Designing a nanobody against a Phd/YefM antitoxin

A lone phenylalanine, set in a short strand beyond a helical stretch, is the most distinctive residue of this site. The target is a type II toxin-antitoxin system Phd/YefM family antitoxin from Lactiplantibacillus, possibly just one domain of it. Every structure and outcome here was computed by prediction, and none was measured in an experiment.

Target sequence: MRAVPYNQFQRNLSNYMKQVNHDSDSLLVTTKQPENAIVVIGKRDYDAMQETMYLLSSEKTHAEINRGAAQFNDHSGG

Starting nanobody (VHH): DVQLVESGGGLVQPGGSLRLSCAASGRTFSKYVMGWFRQAPGKAREFVVAIDPFGGTLDAVSLEGRFTISRDNAKNTVYLQINSLRPEDTAVYYCASLQPIRLRSSGRLVLKAYWGQGTLVTVSS

Modelled complex:
Amino acid sequence: MRAVPYNQFQRNLSNYMKQVNHDSDSLLVTTKQPENAIVVIGKRDYDAMQETMYLLSSEKTHAEINRGAAQFNDHSGG
Amino acid sequence: DVQLVESGGGLVQPGGSLRLSCAASGRTFSKYVMGWFRQAPGKAREFVVAIDPFGGTLDAVSLEGRFTISRDNAKNTVYLQINSLRPEDTAVYYCASLQPIRLRSSGRLVLKAYWGQGTLVTVSS
Repeated sequence: MRAVPYNQFQRNLSNYMKQVNHDSDSLLVTTKQPENAIVVIGKRDYDAMQETMYLLSSEKTHAEINRGAAQFNDHSGG
Repeated sequence: DVQLVESGGGLVQPGGSLRLSCAASGRTFSKYVMGWFRQAPGKAREFVVAIDPFGGTLDAVSLEGRFTISRDNAKNTVYLQINSLRPEDTAVYYCASLQPIRLRSSGRLVLKAYWGQGTLVTVSS
């Protein structure tokens, strides 16, 4: 995870947002007080993570993954 | 695409421990939810445990915490620590990368799994 000091992040916010979304990687924004540090990720990646963990909590999903059919047999877009 | 290679399987006695590894070649998988599944002889492949990009985990309830997943994004590697091994843990263990896909025909959200080739764990006295 790449670390960037707060003032550098603030000065270059738009570029960091573009980098985070383009690279699909996370960013640690550091401050003098470590308890105020934040992690920044792209919304698309956050949503995909949440959707995946939600689906995995269901035994129906486990059965679908086990069959292999639900992943590729419907007309999902590539 | 991600290529996944599992290793670390072998023959072990009941009560023993093993650490399985899953290495990705090519592109980093730091953004993906990664999981371990297993398939015992004559049985369907079953979910074991998953880990999100930030270390949040989800375990199959029936495994009583004997299985611990971890990840090292710098090495593109996911690990499975198996403790207190029992004969019923004998299976081929598969690593998977998981992504949500929306099915065009129904609009339903499902998981697409990209599988490794598996590593065999045999637990016998």

Residues are numbered sequentially along each chain, without an antibody numbering scheme. All substitutions were in the nanobody, and each step was compared with the incumbent, the best design up to that point. At the start, the nanobody's CDRs and framework lay mainly against the target's helical stretch, from Ala48 to Asn66.

Step 1. Pro100→Arg and Lys112→Asn, both in CDR3, gave a predicted gain. Arg100 kept proline's contact with target Ala48 and added a salt bridge to Glu51. Lys112 had rested against target Phe72, whereas Asn112 hydrogen-bonded to Asn73 and touched His75. The pose shifted, and CDR3 now paired backbone to backbone with the target strand. Either substitution could have driven this, and both were carried forward.

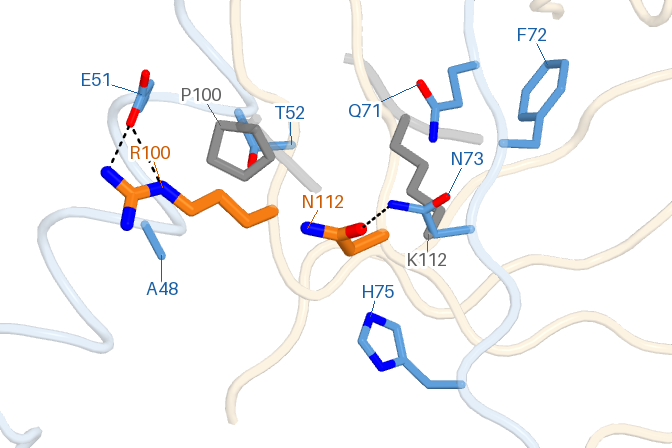
Pro100→Arg and Lys112→Asn near target Ala48, Glu51, Phe72, Asn73 and His75, with old side chains gray, new ones orange and target residues blue. Dashes in these pictures mark polar contacts in a single prediction; only those that persist from model to model count as bonds in the text.

Step 2. Lys31→Asn in CDR1, with Ile101→Gly and Ala113→His in CDR3, brought a predicted loss. Asn31 traded a salt bridge to target Asp45 for a hydrogen bond and gained neighbouring contacts. Gly101 kept its backbone bond to target Thr52 but had no side chain to cover Leu55 and Leu56. His113 lost alanine's backbone pairing with target Asn73 and His75. The CDR3 changes seemed the likelier cause.

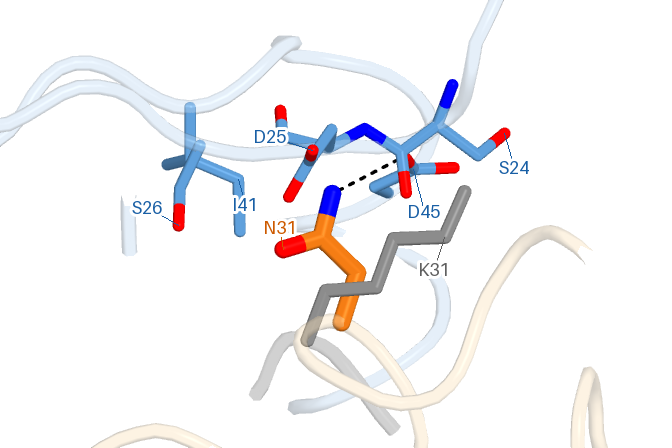
Lys31→Asn beside target Ser24, Asp25, Ile41 and Asp45.

Step 3. A predicted loss followed Leu111→Glu and Tyr114→Phe in CDR3. Leu111 had nestled against target Ile65 and Phe72 while its backbone paired with Gln71 and Asn73. Glu111 only grazed the target, Phe114 gave up tyrosine's contacts with target His75 and Ser76, and the pose moved. A carboxylate is costly to bury, so it probably suited this nonpolar spot poorly.

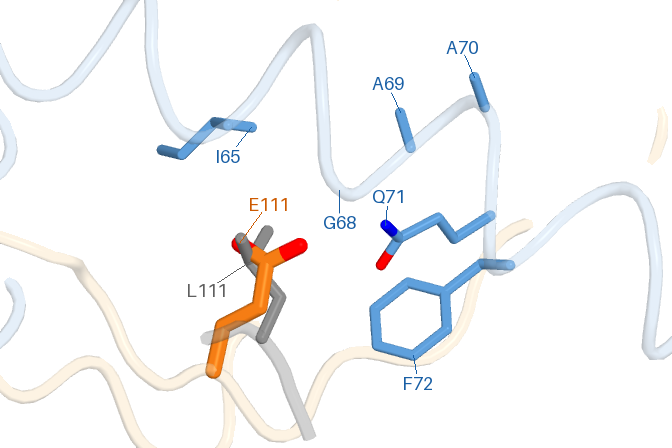
Leu111→Glu near target Ile65, Gly68 and Phe72.

Step 4. Ser30→Gly in CDR1 and Leu111→Ile left the prediction essentially unchanged, and the incumbent stayed. Ser30 had only brushed target Met1 and Ser26, so glycine gave up little. Ile111 reproduced leucine's nonpolar contacts and strand pairing, as might be expected of a similarly sized aliphatic residue.

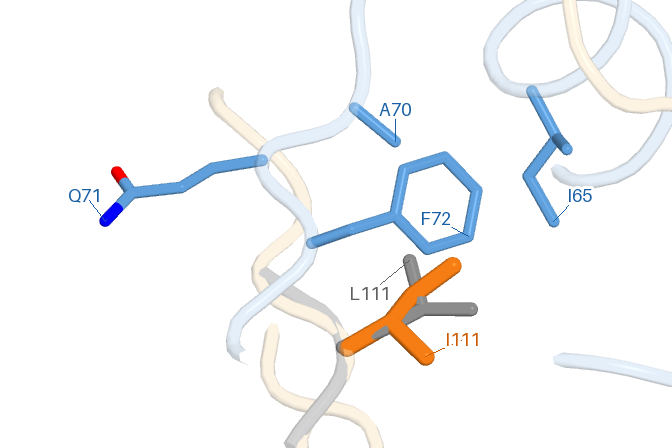
Leu111→Ile beside target Ile65, Gln71 and Phe72.

Step 5. Arg100→Glu together with Leu111→Glu produced a predicted loss. The charge reversal at 100 removed the salt bridge to target Glu51. Glu111 again lost the strand pairing and the contact with target Phe72, and the pose again shifted. Either acid could have been responsible.

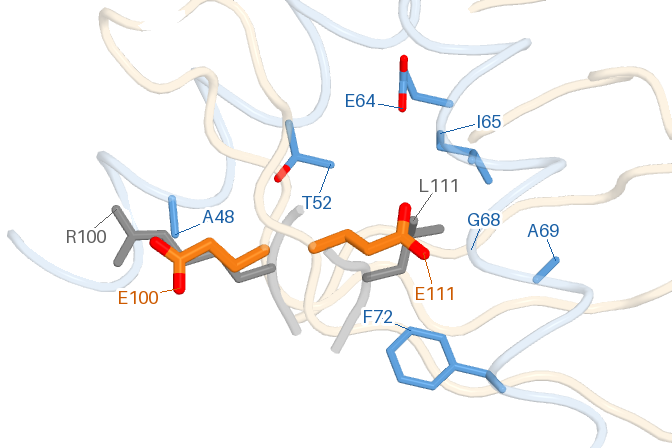
Arg100→Glu and Leu111→Glu near target Ala48, Thr52, Ile65 and Phe72.

Step 6. The CDR3 substitutions Arg100→Met, Leu109→Tyr and Leu111→Gly amounted to a predicted loss. Met100 exchanged the salt bridge for contacts with target Leu55, Leu56 and Phe72. Tyr109 hydrogen-bonded to target Thr61 but lost leucine's backbone pairing with Gln71, and Gly111 scarcely reached the target. The new contacts apparently could not make up for the lost pairing and salt bridge.

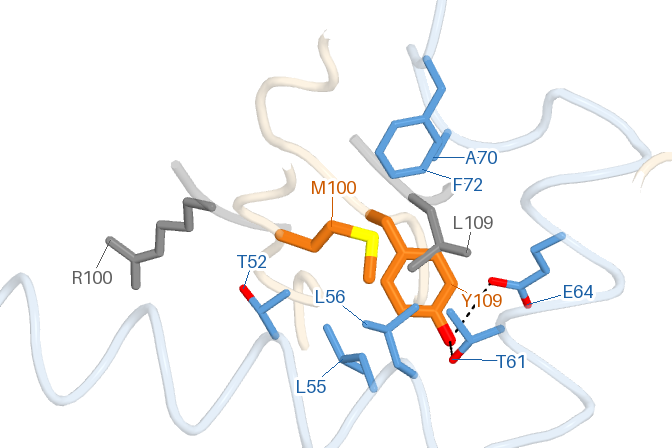
Leu109→Tyr and Arg100→Met among target Leu55, Leu56, Thr61, Glu64 and Phe72.

Step 7. With Lys31→Thr in CDR1 and Leu98→Ile in CDR3 came a predicted gain. Thr31 gave up the salt bridge to target Asp45, but kept the hydrogen bond to the Ser24 backbone and added contacts with Asp25 and Ile41. Ile98 touched target Thr52 more lightly than leucine had. A compact residue may have fitted better at 31, although neither substitution was tested alone. Both entered the incumbent.

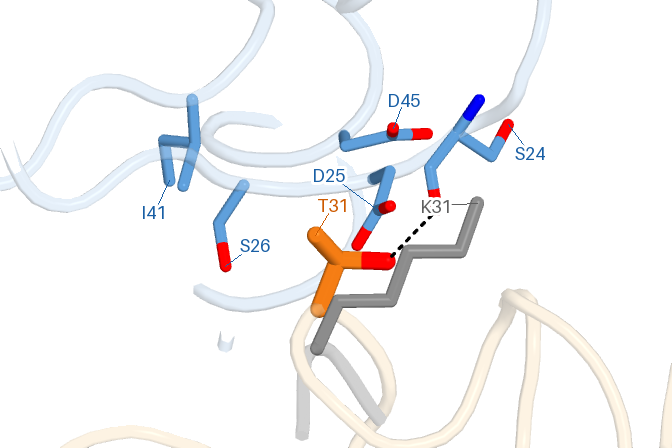
Lys31→Thr among target Ser24, Asp25, Ser26, Ile41 and Asp45.

Step 8. Leu58→Val in CDR2, with Arg108→Lys and Leu109→Ile in CDR3, yielded a predicted gain. Val58 still lay against target Met53, Leu56 and Ser57. Ile109 still met target Thr61, Glu64 and Ala70 and paired with Gln71. Lys108 added a hydrogen bond to the backbone of target Ala69. That bond, or isoleucine's preference for extended backbone, may have steadied the pairing. All three were kept.

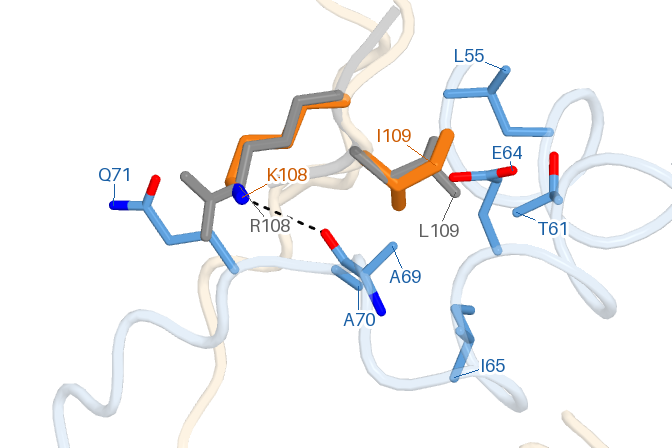
Leu109→Ile and Arg108→Lys near target Thr61, Glu64, Ala69, Ala70 and Gln71.

Step 9. Lys108→Glu and Ile109→Glu led to a large predicted loss. Both positions lost steady contact with the target, including the bonds to Ala69 and Gln71. The pose shifted, and distant CDR1 contacts went too. Glutamate cannot donate lysine's side-chain hydrogen bond, and repulsion from target Glu64 may have added to the cost.

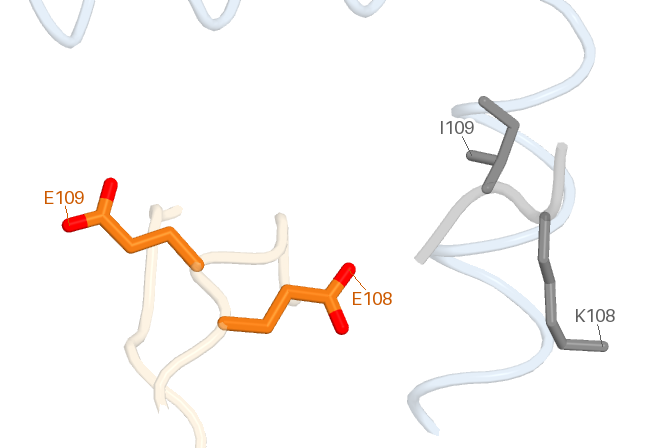
Ile109→Glu and Lys108→Glu, with the old binder laid onto the new pose and no target residue close enough to draw.

Step 10. Ser30→Leu in CDR1, Asp52→Val in CDR2 and Tyr114→Ala in CDR3 registered a predicted loss. In the incumbent, Ser30 had become closely hydrogen-bonded to target Ser26, and leucine kept only the bond made through its own backbone. Val52 met target Met49 and Met53 just as aspartate had, but the nanobody's Phe54 came off Met49. Ala114 only skimmed target His75 and Ser76. Several small deficits may have added up.

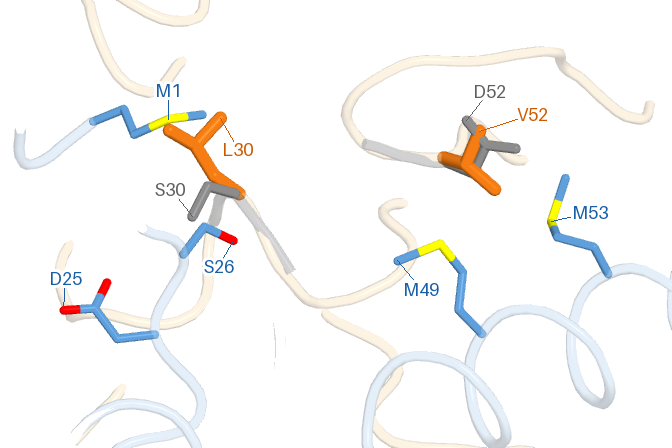
Ser30→Leu and Asp52→Val near target Met1, Ser26, Met49 and Met53.

Step 11. Arg104→Leu and Leu111→Ile in CDR3 made no appreciable predicted difference and were not adopted. Position 104 had no steady target contact in either form. Ile111 preserved the strand pairing and the contact with target Phe72, and also reached Ile65. Leucine and isoleucine again looked interchangeable here.

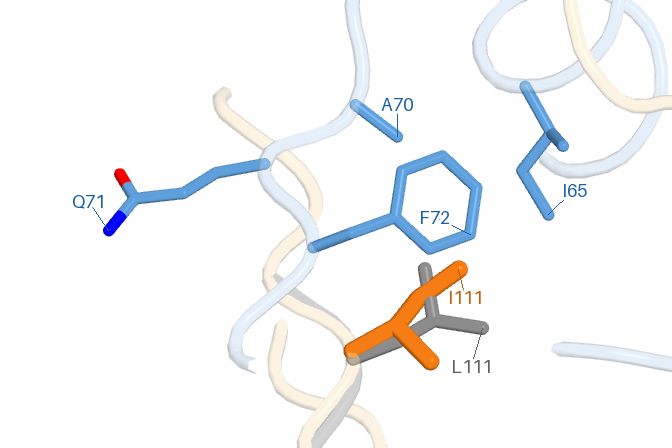
Leu111→Ile next to target Ile65, Gln71 and Phe72.

Step 12. A large predicted loss accompanied Phe54→Ala in CDR2 and Asn112→Ser in CDR3. Removing the ring ended position 54's contact with target Met49. The shorter Ser112 touched target Phe72 in place of Asn73 and His75, and the pose moved. Weakening two separate anchors at once plausibly explained the size of the drop.

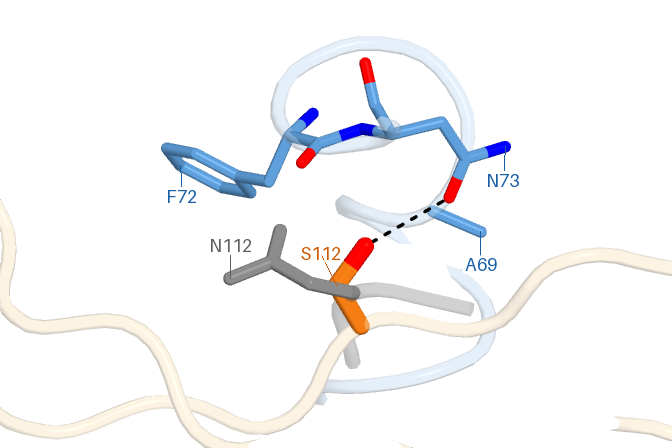
Asn112→Ser near target Ala69, Phe72 and Asn73, with the old binder laid onto the new pose.

Step 13. Gln99→Arg, Arg100→Ala and Asn112→Tyr, all in CDR3, resulted in a large predicted loss. Arg99 formed a salt bridge to target Asp45 where glutamine had made only glancing contacts, but Ala100 lost the bridge to Glu51. Tyr112 lay against target Phe72 without the hydrogen bond to Asn73. The pose shifted and CDR1 shed contacts, so the new salt bridge was evidently too little compensation.

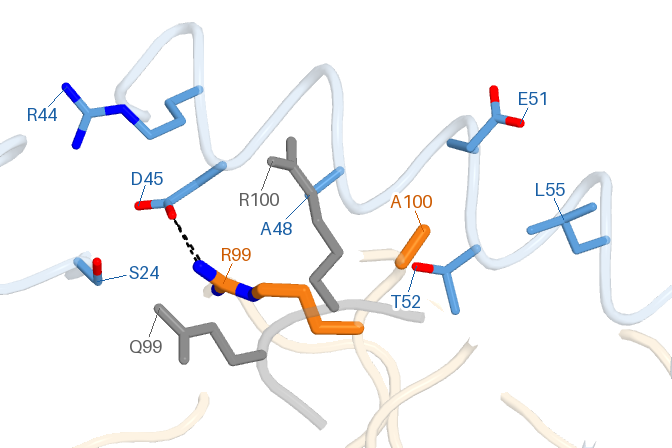
Arg100→Ala and Gln99→Arg near target Asp45, Ala48, Glu51 and Thr52.

Step 14. For Thr31→Ser in CDR1 and Tyr114→Leu in CDR3, the outcome was a large predicted loss. Ser31, lacking threonine's methyl group, stayed near target Ile41 and Asp45 but lost Ser24. Leu114 retained tyrosine's partners, target His75 and Ser76. Elsewhere, the nanobody's Arg27 lost its salt bridge to target Asp23, and Lys108 its bond to target Ala69. The local changes alone did not clearly explain so large an effect.

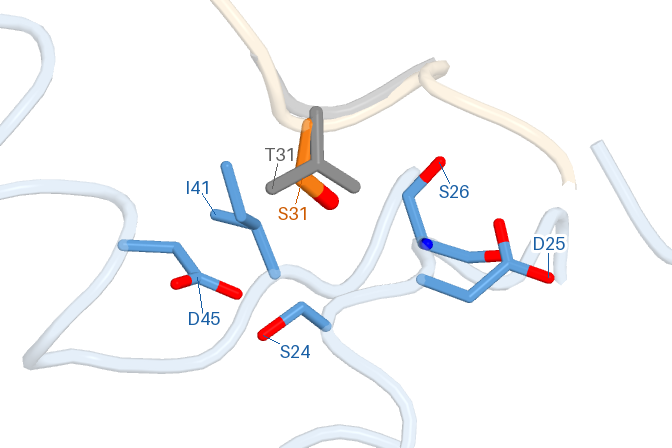
Thr31→Ser beside target Ser24, Ser26, Ile41 and Asp45.

Step 15. Ile98→Val, Leu111→Arg and Tyr114→Trp in CDR3 ended in a large predicted loss. Val98 sat more firmly against target Thr52, and Trp114 kept target His75 but lost Ser76. Arg111 made only fleeting contacts and no longer paired with the target strand. Positive charge seemed no more welcome there than negative charge, although neither was tested alone.

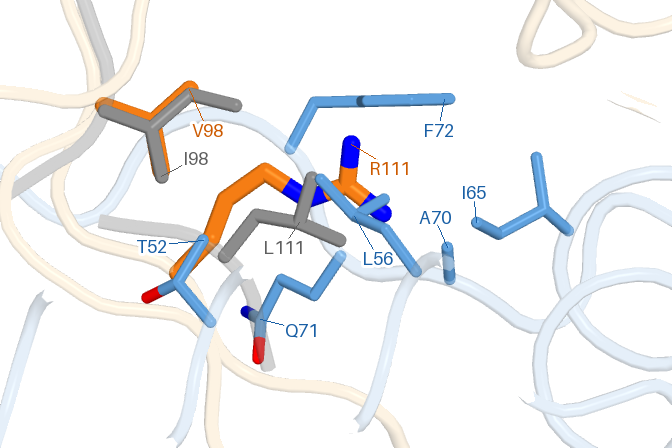
Leu111→Arg and Ile98→Val near target Thr52, Leu56, Ile65, Gln71 and Phe72.

Step 16. Arg27→Gly and Ser30→Val, both in CDR1, caused a large predicted loss. Gly27 forfeited arginine's salt bridge to target Asp23 and its contact with Asp25. Val30 still touched target Met1 but made no hydrogen bonds to Ser26. Even the distant bridge from the nanobody's Arg100 to target Glu51 disappeared, suggesting that CDR1's polar contacts helped hold the wider pose.

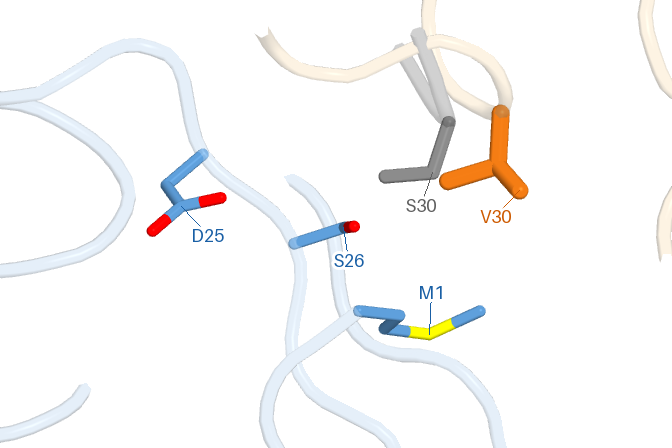
Ser30→Val near target Met1, Asp25 and Ser26.

Step 17. Leu111→Met, Asn112→Leu and Ala113→Val in CDR3 came out as a large predicted loss. Backbone pairing with target Gln71, Asn73 and His75 vanished from these positions as the pose shifted. Met111 met target Leu55 and Ile65, Val113 also met Ile65, and Leu112 found no steady partner. Hydrophobicity alone apparently could not hold this segment against the strand.

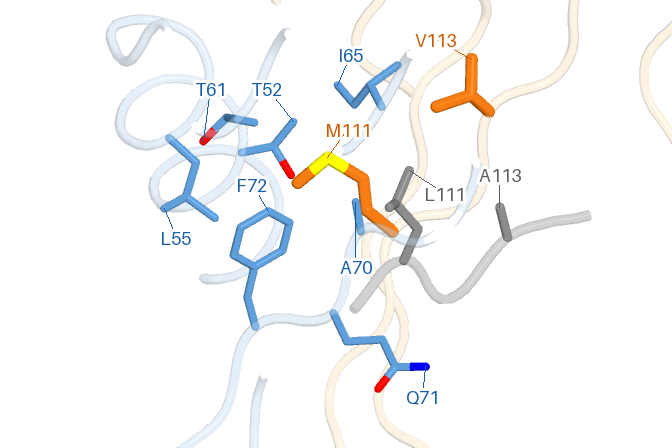
Leu111→Met and Ala113→Val near target Leu55, Ile65, Gln71 and Phe72.

Step 18. Ile101→Leu and Tyr114→Ile in CDR3 gave a predicted loss. Leu101 kept isoleucine's contacts with target Thr52, Leu55 and Leu56 and added Thr61, while Ile114 still touched target His75 and Ser76. These contacts did not account for the result, though the nanobody's Ser30 and Lys108 each lost a hydrogen bond to the target backbone.

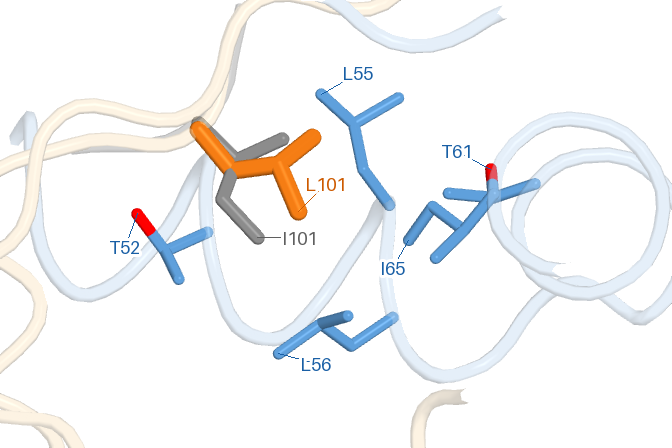
Ile101→Leu among target Thr52, Leu55, Leu56 and Thr61.

The best design overall was the incumbent from step 8, carrying Lys31→Thr, Leu58→Val, Leu98→Ile, Pro100→Arg, Arg108→Lys, Leu109→Ile and Lys112→Asn. It showed a large predicted gain over the start, and its interface was modelled with confidence.

Final sequence: DVQLVESGGGLVQPGGSLRLSCAASGRTFSTYVMGWFRQAPGKAREFVVAIDPFGGTVDAVSLEGRFTISRDNAKNTVYLQINSLRPEDTAVYYCASIQRIRLRSSGKIVLNAYWGQGTLVTVSS

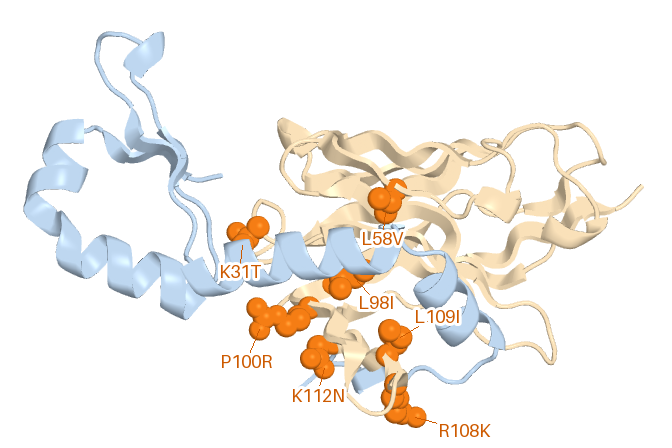
The whole final complex, with the target pale blue, the binder pale orange and side chains that differ from the start as orange spheres.

The predictions favored, above all, a CDR3 that paired with the target's backbone from Gln71 to His75. That went with lysine at nanobody position 108, isoleucine at 109, leucine or isoleucine at 111 beside target Phe72, asparagine at 112, alanine at 113 and tyrosine at 114. Along the target helix, they favored Arg100 opposite target Glu51, with nonpolar cover from Ile101, Phe54 and Val58 over target Met49, Met53, Leu55 and Leu56. In CDR1, they favored Arg27 against target Asp23, and the small hydroxyl-bearing Ser30 and Thr31 beside target Ser24 and Ser26.

The predictions argued against acids at nanobody positions 100, 108 and 109, either charge at 111, bulkier residues at 112 and 113, and stripping the side chains from 27, 54 or 101. Because substitutions always came in groups, these preferences remain inferences. The most consistent pattern was that every design that broke the strand pairing showed a predicted loss, whatever contacts it gained elsewhere.